How do you get a nanobody to grip a surface where greasy side chains sit right beside charged ones? That is the problem on this I78 family peptidase inhibitor from Alphaproteobacteria (the sequence may be just one domain). The site spans helices, loops and a bit of strand, and burying its nonpolar parts risks stripping water from the charges next door.

Target: MACSAGTTSKVTSGRCDAAAAQTLIGKSKPTDEEARRITGATIARQIAPGQPVTHDYRAARVTLETDSASGRVVRATCG

Starting nanobody: DVQLVESGGGLVQPGGSLRLSCAASESISDDDFLAWYRQGPGEQRELVAVILSRDRTVYADSVKGRFTISRDNAKNMVYLLMSNLRPEDTAVYYCNRDFGDPWGQGTQVTVSS

Predicted starting complex, target first:
């Protein structure tokens, strides 16, 4: 399989990197663009903790749960 | 709260280079996200570059290949090396940690022929 290993930092594979997403925990709420650039996701979903969401899995999506009182990310997952 | 003080801005001709510096008042760790933003006249503040855990870097498309972010944790410094500057790079540049709310006064970069 011939995979391009491009290093163009903004161009994402469209695939959310779970390790990158985890590094957002504890930081202030990023913008959707920041979340996408940092994780490689093309879709950012920002929700309140415990907010019901669809259970579909999307490899290109990052989901951030942000505590509104603190303004900080408390959970960050791909899918 | 970490205080961040930007410096190194100035007037430069198109095609020129500048290095911006950001001094942090407290220790910087490898886990900190350290970023440069800019805000042009009448525009929203936009991300320019961020250096992440394990020194992974991410750049805005508009500066890719021309700007380089780096850090020196021992000196509590973050740098933005800007080359091949264009008039559209004119802005106040801010550094920031972990997307936090305290912003410094920034440093003005003006690119004009």
């Amino acid at each position: 399989m011939a995979c391009s290993a491009g290093t163009t930092s903004k161009v994402t594979s469209g695939r959310c990197d779970a390790a990158a997403a985890q590094t957002l925990i504890g930081k202030s709420k990023p913008t959707d663009e920041e979340a996408r650039r940092i994780t490689g996701a093309t879709i950012a979903r920002q929700i309140a903790p415990g907010q019901p969401v669809t259970h579909d899995y999307r490899a290109a999506r990052v989901t951030l749960e942000t505590d509104s009182a603190s303004g900080r990310v408390v959970r960050a997952t791909c899918g | 709260d970490v205080q961040l003080v930007e410096s190194g801005g100035g007037l430069v001709q198109p095609g020129g280079s500048l290095r911006l510096s950001c001094a942090a008042s407290e220790s910087i760790s490898d886990d900190d996200f350290l970023a440069w933003y800019r805000q042009g006249p009448g525009e929203q503040r936009e991300l320019v570059a961020v250096i992440l855990s394990r020194d992974r870097t991410v750049y805005a498309d508009s500066v890719k290949g021309r700007f380089t972010i780096s850090r020196d944790n021992a000196k509590n410094m973050v740098y933005l090396l800007m080359s091949n500057l264009r008039p559209e790079d004119t802005a106040v540049y801010y550094c920031n940690r972990d997307f936090g709310d305290p912003w410094g006064q920034g440093t003005q970069v003006t690119v004009s022929s």

Numbering runs sequentially along each chain, not by an antibody scheme, and every swap is in the binder. All structures and binding effects here are computed rather than measured, so they may be mistaken. Each trial is built on and compared with the current lead, initially the starting nanobody.

Trial 1 combines p.Phe33Ile in CDR1 with p.Asp98Ser in CDR3, and predicted affinity decreases. In the starting design, Phe33 rests against the target's Thr23, Lys27 and Ile38, while Asp98 forms a salt bridge with Lys27 and a backbone hydrogen bond with Ser28. The variant has no reliable modelled pose, and this trial alone cannot say which swap is responsible.

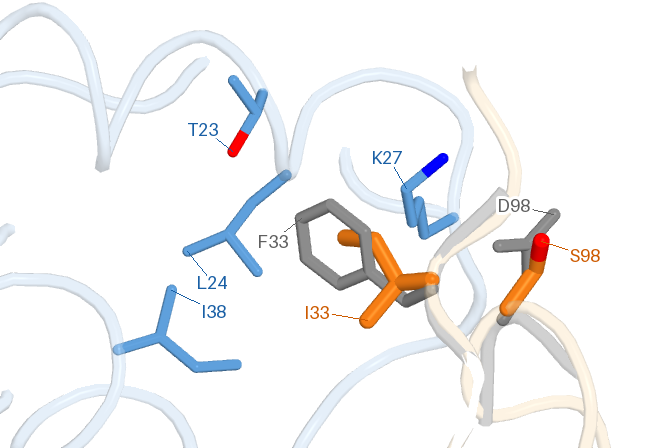
Swaps p.Phe33Ile and p.Asp98Ser laid onto the earlier pose near Thr23, Leu24, Lys27 and Ile38, with old side chains gray, new ones orange and target residues blue. Throughout, dashed lines are the polar contacts of just the one model drawn; only those that persist from model to model count as bonds in the text.

Trial 2 takes p.Phe33Ile alone, which is predicted to improve binding. Ile33 keeps the target's Thr23 and Lys27 and trades Ile38 for Leu24. Elsewhere, binder Val50 picks up Ile38, Phe99 reaches Leu24 and Arg56 pairs with Asp17, although Asp98 loses its backbone bond to Ser28. The smaller side chain may let its neighbours settle closer. This becomes the current lead, and it points to Ser98 as the trouble in trial 1.

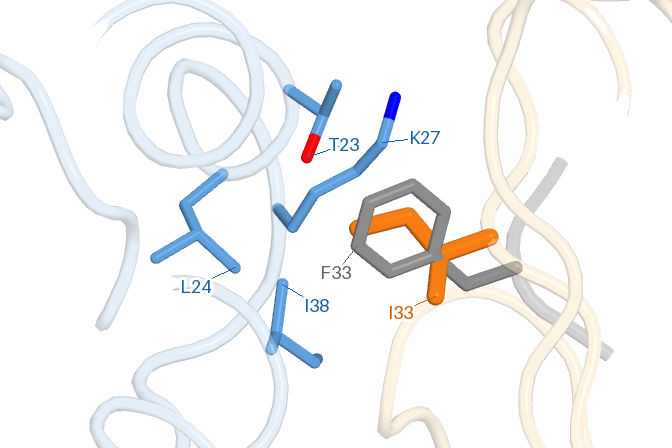
Swap p.Phe33Ile with target Thr23, Leu24, Lys27 and Ile38.

In trial 3, p.Asp98Glu is predicted to be very damaging. Asp98 lies against the target's Lys27 and pairs with its charge, whereas the Glu98 variant cannot be placed with confidence. Since the charge is unchanged, the extra methylene is the likely problem.

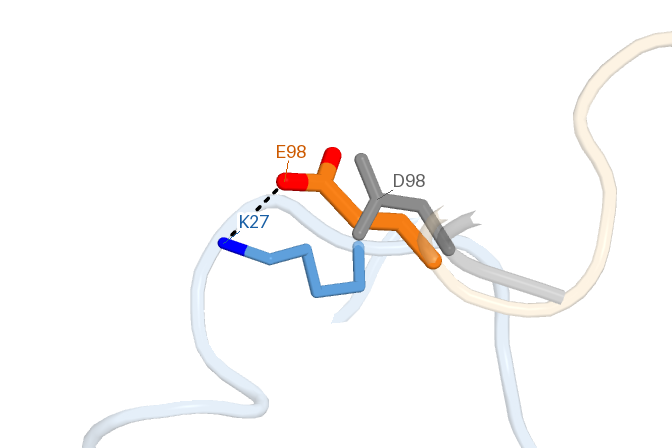
Swap p.Asp98Glu with target Lys27.

Trial 4 pairs p.Leu52Ile and p.Val58Ile in CDR2, and the design is predicted to bind better. Leu52 touched the target's Ile38, but Ile52 sits on the helical residues Ala20 and Thr23. Ile58 stays against Arg37, whose hydrocarbon stem can suit a larger aliphatic partner. The gain comes despite losing the salt bridge from binder Asp98 to Lys27. Neither swap can be credited separately, and both enter the current lead.

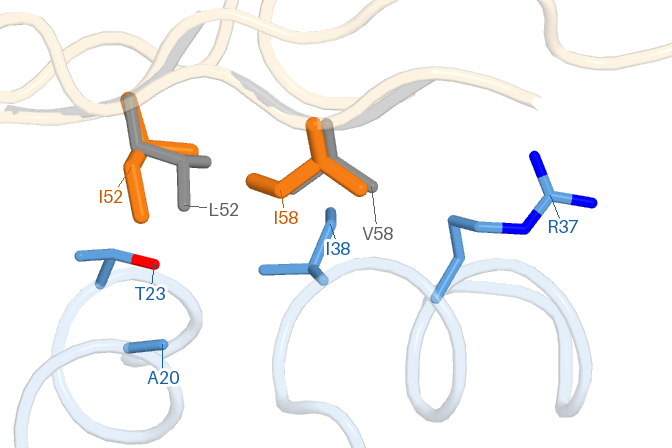
Swaps p.Leu52Ile and p.Val58Ile with target Ala20, Thr23, Arg37 and Ile38.

With p.Val50Arg and p.Tyr59Leu, both in CDR2, trial 5 sees predicted affinity decrease sharply. Val50 had covered the target's Ile38, Tyr59 only grazed Arg37, and no dependable pose emerges afterwards. A long cation on a nonpolar spot near Arg37 is a plausible culprit, but the two swaps are not separated.

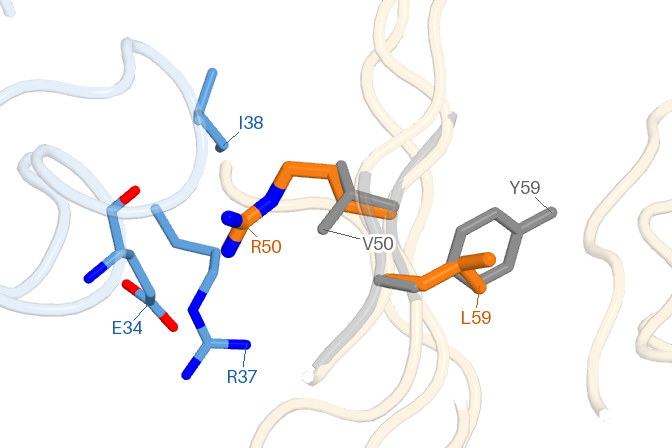
Swaps p.Val50Arg and p.Tyr59Leu laid onto the earlier pose near target Glu34, Arg37 and Ile38.

Trial 6 introduces p.Gly100Asp in CDR3, and predicted affinity increases. Gly100 made no lasting contact. Asp100 hydrogen bonds to the target's Ser28 and forms a salt bridge with Arg72 on a strand, while binder Asp98 regains its backbone bond to Ser28. A short carboxylate seems well matched to this polar corner, and it joins the current lead.

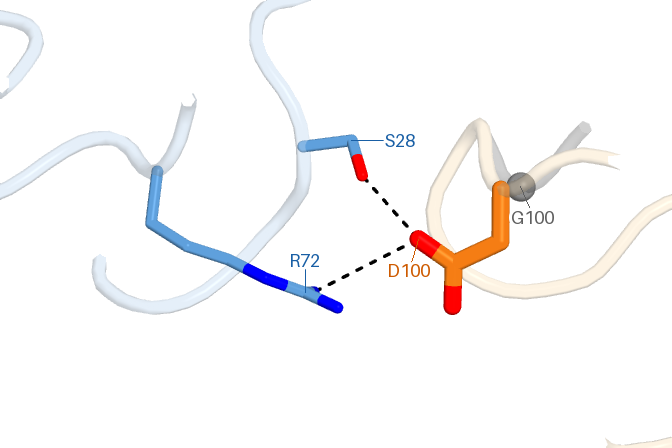
Swap p.Gly100Asp with target Ser28 and Arg72.

Trial 7, p.Asp100Gln, is predicted to impair binding. The hydrogen bond and salt bridge give way to glancing contact with the target's Ser28 and Arg72. Glutamine is polar but longer and neutral, so polarity alone appears insufficient.

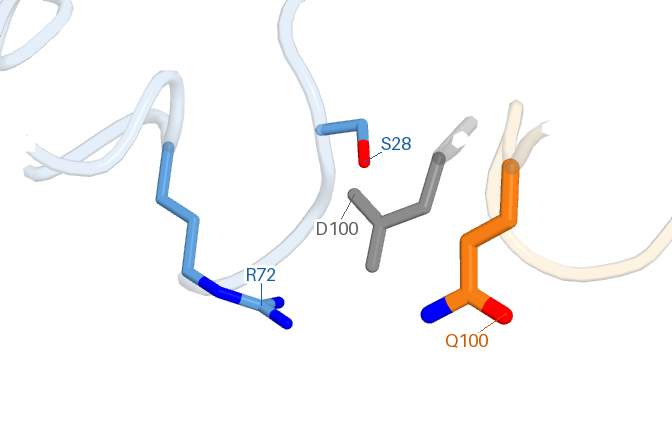
Swap p.Asp100Gln with target Ser28 and Arg72.

For trial 8, p.Phe99Thr in CDR3 is predicted to destabilize the complex severely. The Phe99 ring nestles among the target's Leu24, Lys27, Pro30, Glu34 and Ile38, and with threonine there is no convincing pose. A small polar side chain probably leaves that space unfilled.

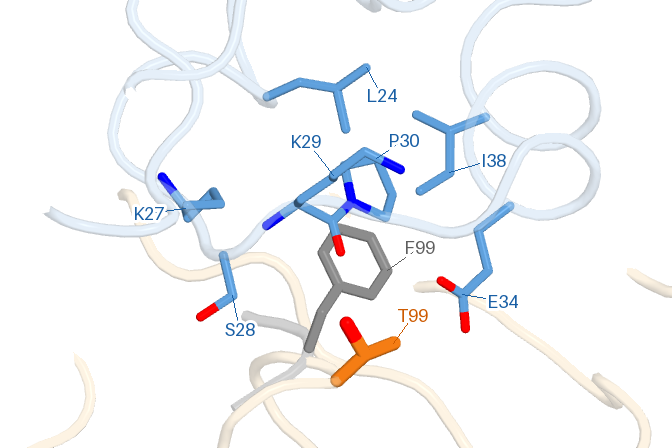
Swap p.Phe99Thr laid onto the earlier pose near target Leu24, Lys27, Pro30, Glu34 and Ile38.

Trial 9 tries p.Ile33Leu, which is predicted to be tolerated, with essentially no change. In the current lead, Ile33 touches the target's Thr23, Leu24, Lys27 and now also Ile38, while Leu33 retains only Ile38. The contacts don't explain why this costs so little, though aliphatic size may matter more than branching. Ile33 stays.

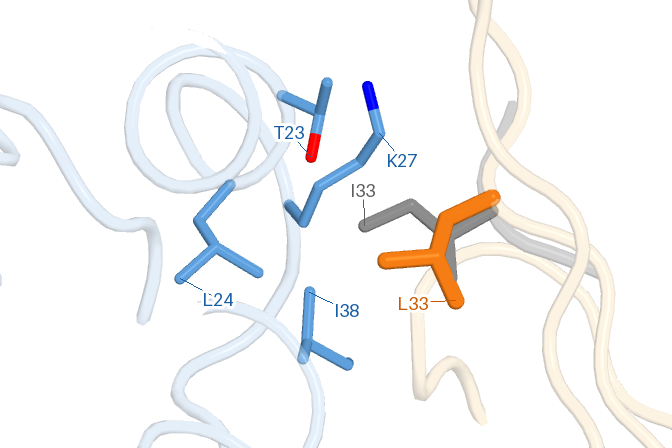
Swap p.Ile33Leu with target Thr23, Leu24, Lys27 and Ile38.

In trial 10, the p.Asp100Ala variant is predicted to bind worse. Alanine merely brushes the target's Ser28 and has nothing to offer Arg72. Together with the glutamine result, this suggests that the carboxylate itself supplies the benefit.

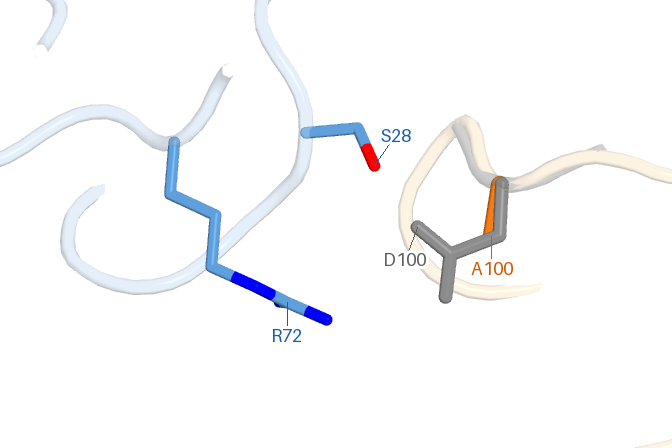
Swap p.Asp100Ala with target Ser28 and Arg72.

Trial 11 restores the starting residue with p.Ile33Phe, and predicted affinity decreases steeply. The ring touches the same target residues as Ile33, so the differences lie elsewhere. Binder Leu47 comes off Arg37, Val50 off Ile38 and Ile52 off Ala20, although Ile58 gains Ile38. As trial 2 suggested, the bulkier ring may hold neighbouring side chains away from the target.

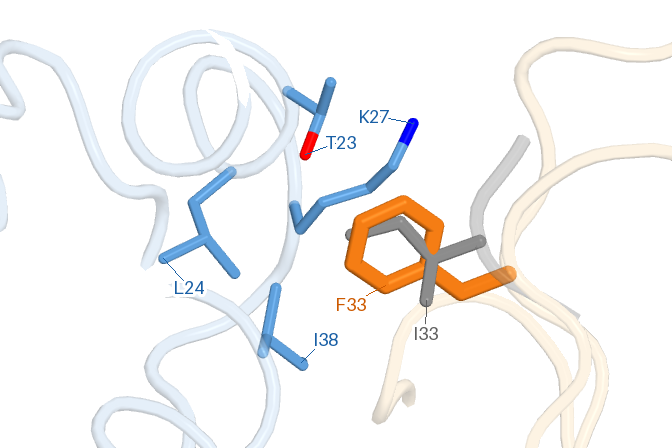
Swap p.Ile33Phe with target Thr23, Leu24, Lys27 and Ile38.

Trial 12 makes p.Phe99Ser, which is predicted to impair binding heavily. No trustworthy pose replaces the one in which the ring spans the target's Leu24, Pro30 and Ile38. Serine has even less nonpolar surface than threonine, consistent with the same unfilled space.

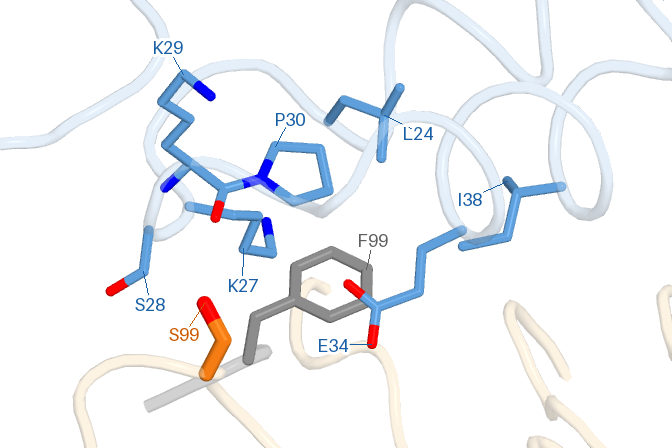
Swap p.Phe99Ser laid onto the earlier pose near target Leu24, Lys27, Pro30, Glu34 and Ile38.

The swap in trial 13, p.Phe99Asn, is predicted to be highly damaging, and the binder's placement becomes uncertain. An amide could in principle hydrogen bond to the target's Lys27 or Glu34, but it is presumably a poor substitute for a ring against Leu24 and Ile38.

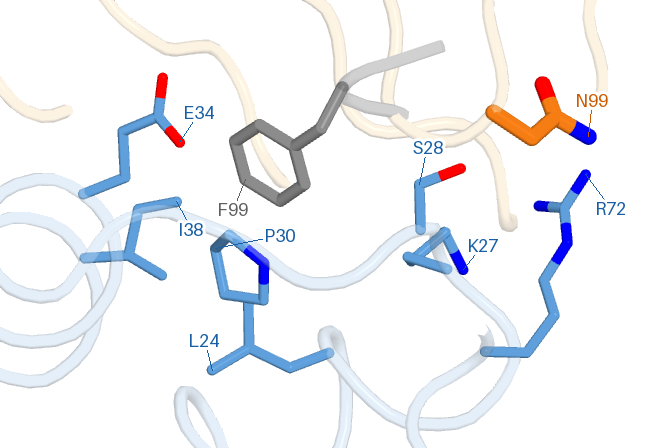
Swap p.Phe99Asn laid onto the earlier pose near target Leu24, Lys27, Pro30, Glu34 and Ile38.

Trial 14 combines p.Asp98Tyr with p.Phe99Ala, and the design is predicted to bind far worse. Both the Phe99 packing and the Asp98 contacts with the target's Lys27 and Ser28 are at stake, and the model finds no secure pose. An aromatic ring one position earlier does not appear to compensate, though either swap could be enough to cause the drop.

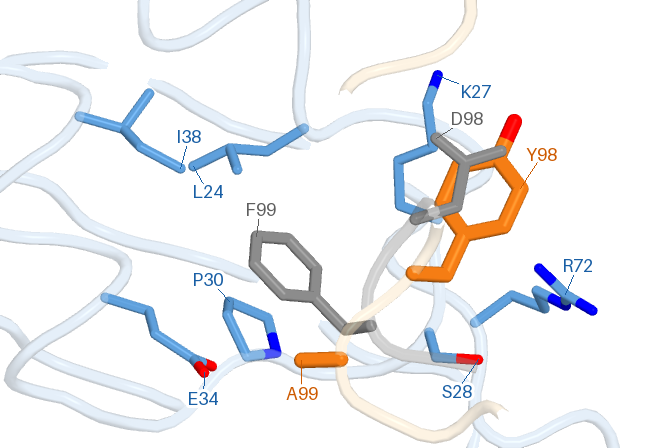
Swaps p.Asp98Tyr and p.Phe99Ala laid onto the earlier pose near target Leu24, Lys27, Ser28, Pro30 and Ile38.

In trial 15, p.Phe99His is predicted to destabilize the complex greatly, again leaving no reliable pose. Histidine keeps a flat aromatic ring, but a smaller and much more polar one. The patch around the target's Leu24, Pro30 and Ile38 seems to need hydrophobic bulk as well as shape.

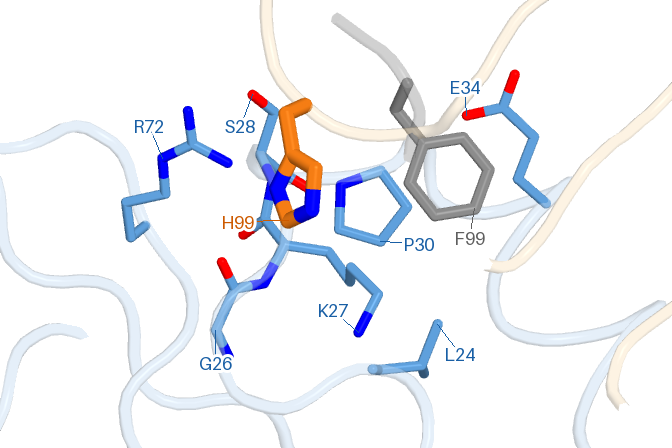
Swap p.Phe99His laid onto the earlier pose near target Leu24, Lys27, Pro30 and Glu34.

Trial 16 revisits p.Asp98Glu, now on the current lead, and predicted affinity decreases by a wide margin. This time there is a pose. Glu98 keeps the contact with the target's Lys27 and the backbone bond to Ser28, and even adds a salt bridge to Lys27. However, binder Ile33 loses Ile38 and Ile52 loses Thr23, while Ile58 gains Ile38. The longer side chain may shift the binder at the expense of packing, so an added salt bridge is no guarantee of a gain.

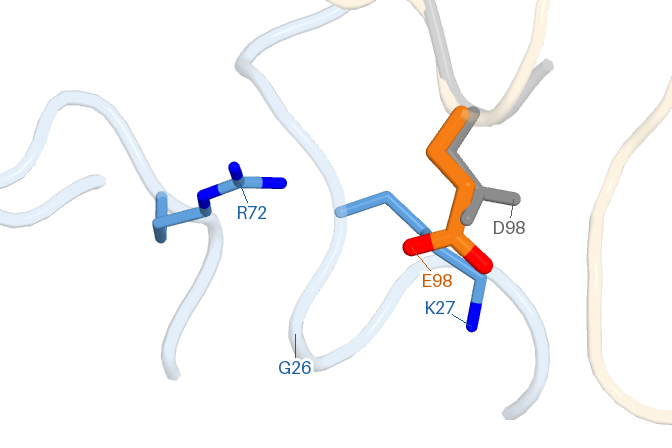
Swap p.Asp98Glu with target Gly26, Lys27 and Arg72.

Trial 17 uses p.Val50Met, which is predicted to impair binding. Met50 still covers the target's Ile38, and that residue gains a contact from binder Ile58 and a hydrogen bond from Arg56 to its backbone. But Ile33 loses Leu24 and Ile38, and Ile52 loses Ala20. Methionine may take up more room than is available, which would also fit the arginine in trial 5.

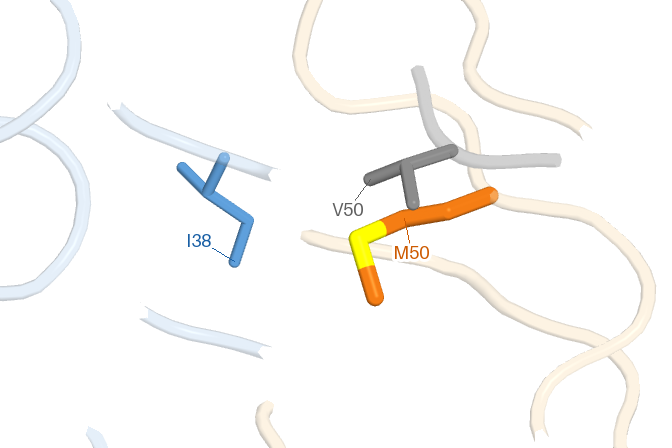
Swap p.Val50Met with target Ile38.

With p.Ile58Gly in trial 18, the design is predicted to bind much worse. Ile58 lay against the target's Arg37, which glycine scarcely reaches. Binder Val50 and Asp61 make new contacts with Arg37, the latter a salt bridge, while Asp98 loses its backbone bond to Ser28. The new pairing apparently cannot replace the lost packing, and glycine may also loosen the local backbone.

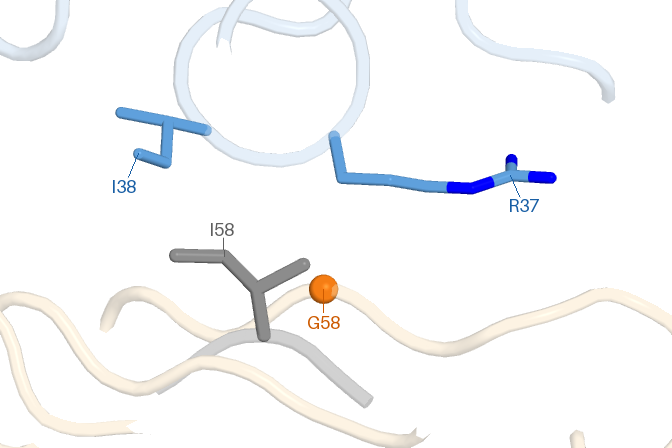
Swap p.Ile58Gly with target Arg37 and Ile38.

The best design overall is the one from trial 6, carrying p.Phe33Ile, p.Leu52Ile, p.Val58Ile and p.Gly100Asp. It is predicted to bind far better than the start, with moderate confidence in the modelled interface.

Final nanobody: DVQLVESGGGLVQPGGSLRLSCAASESISDDDILAWYRQGPGEQRELVAVIISRDRTIYADSVKGRFTISRDNAKNMVYLLMSNLRPEDTAVYYCNRDFDDPWGQGTQVTVSS

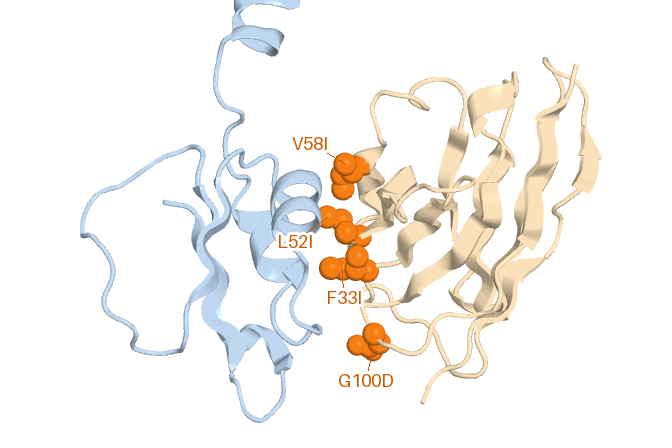
The whole final complex, with the target pale blue, the binder pale orange and side chains that differ from the start as orange spheres.

So what does this target want? The predictions favor a large hydrophobic ring at binder position 99, set among the target's Leu24, Lys27, Pro30, Glu34 and Ile38. Around it they favor compact aliphatic side chains: isoleucine or leucine at 33, valine at 50 against Ile38, and the jointly introduced isoleucines at 52, on Ala20 and Thr23, and at 58, on Arg37.

On the polar side, they favor aspartate at 100 for the target's Ser28 and Arg72, and aspartate at 98 beside Lys27, even without a salt bridge there. Binder Asp31 (backbone bond to Lys27), Tyr37 (hydrogen bond to Glu34), Leu47 (against Arg37) and Arg56 (salt bridge to Asp17) complete the modelled interface but were never varied.

The predictions argue against small or polar residues at 99, phenylalanine at 33, longer side chains at 50, glutamate or probably serine at 98, glycine at 58 and neutral residues at 100. Above all, they favor keeping the nonpolar packing intact over adding a salt bridge at its expense.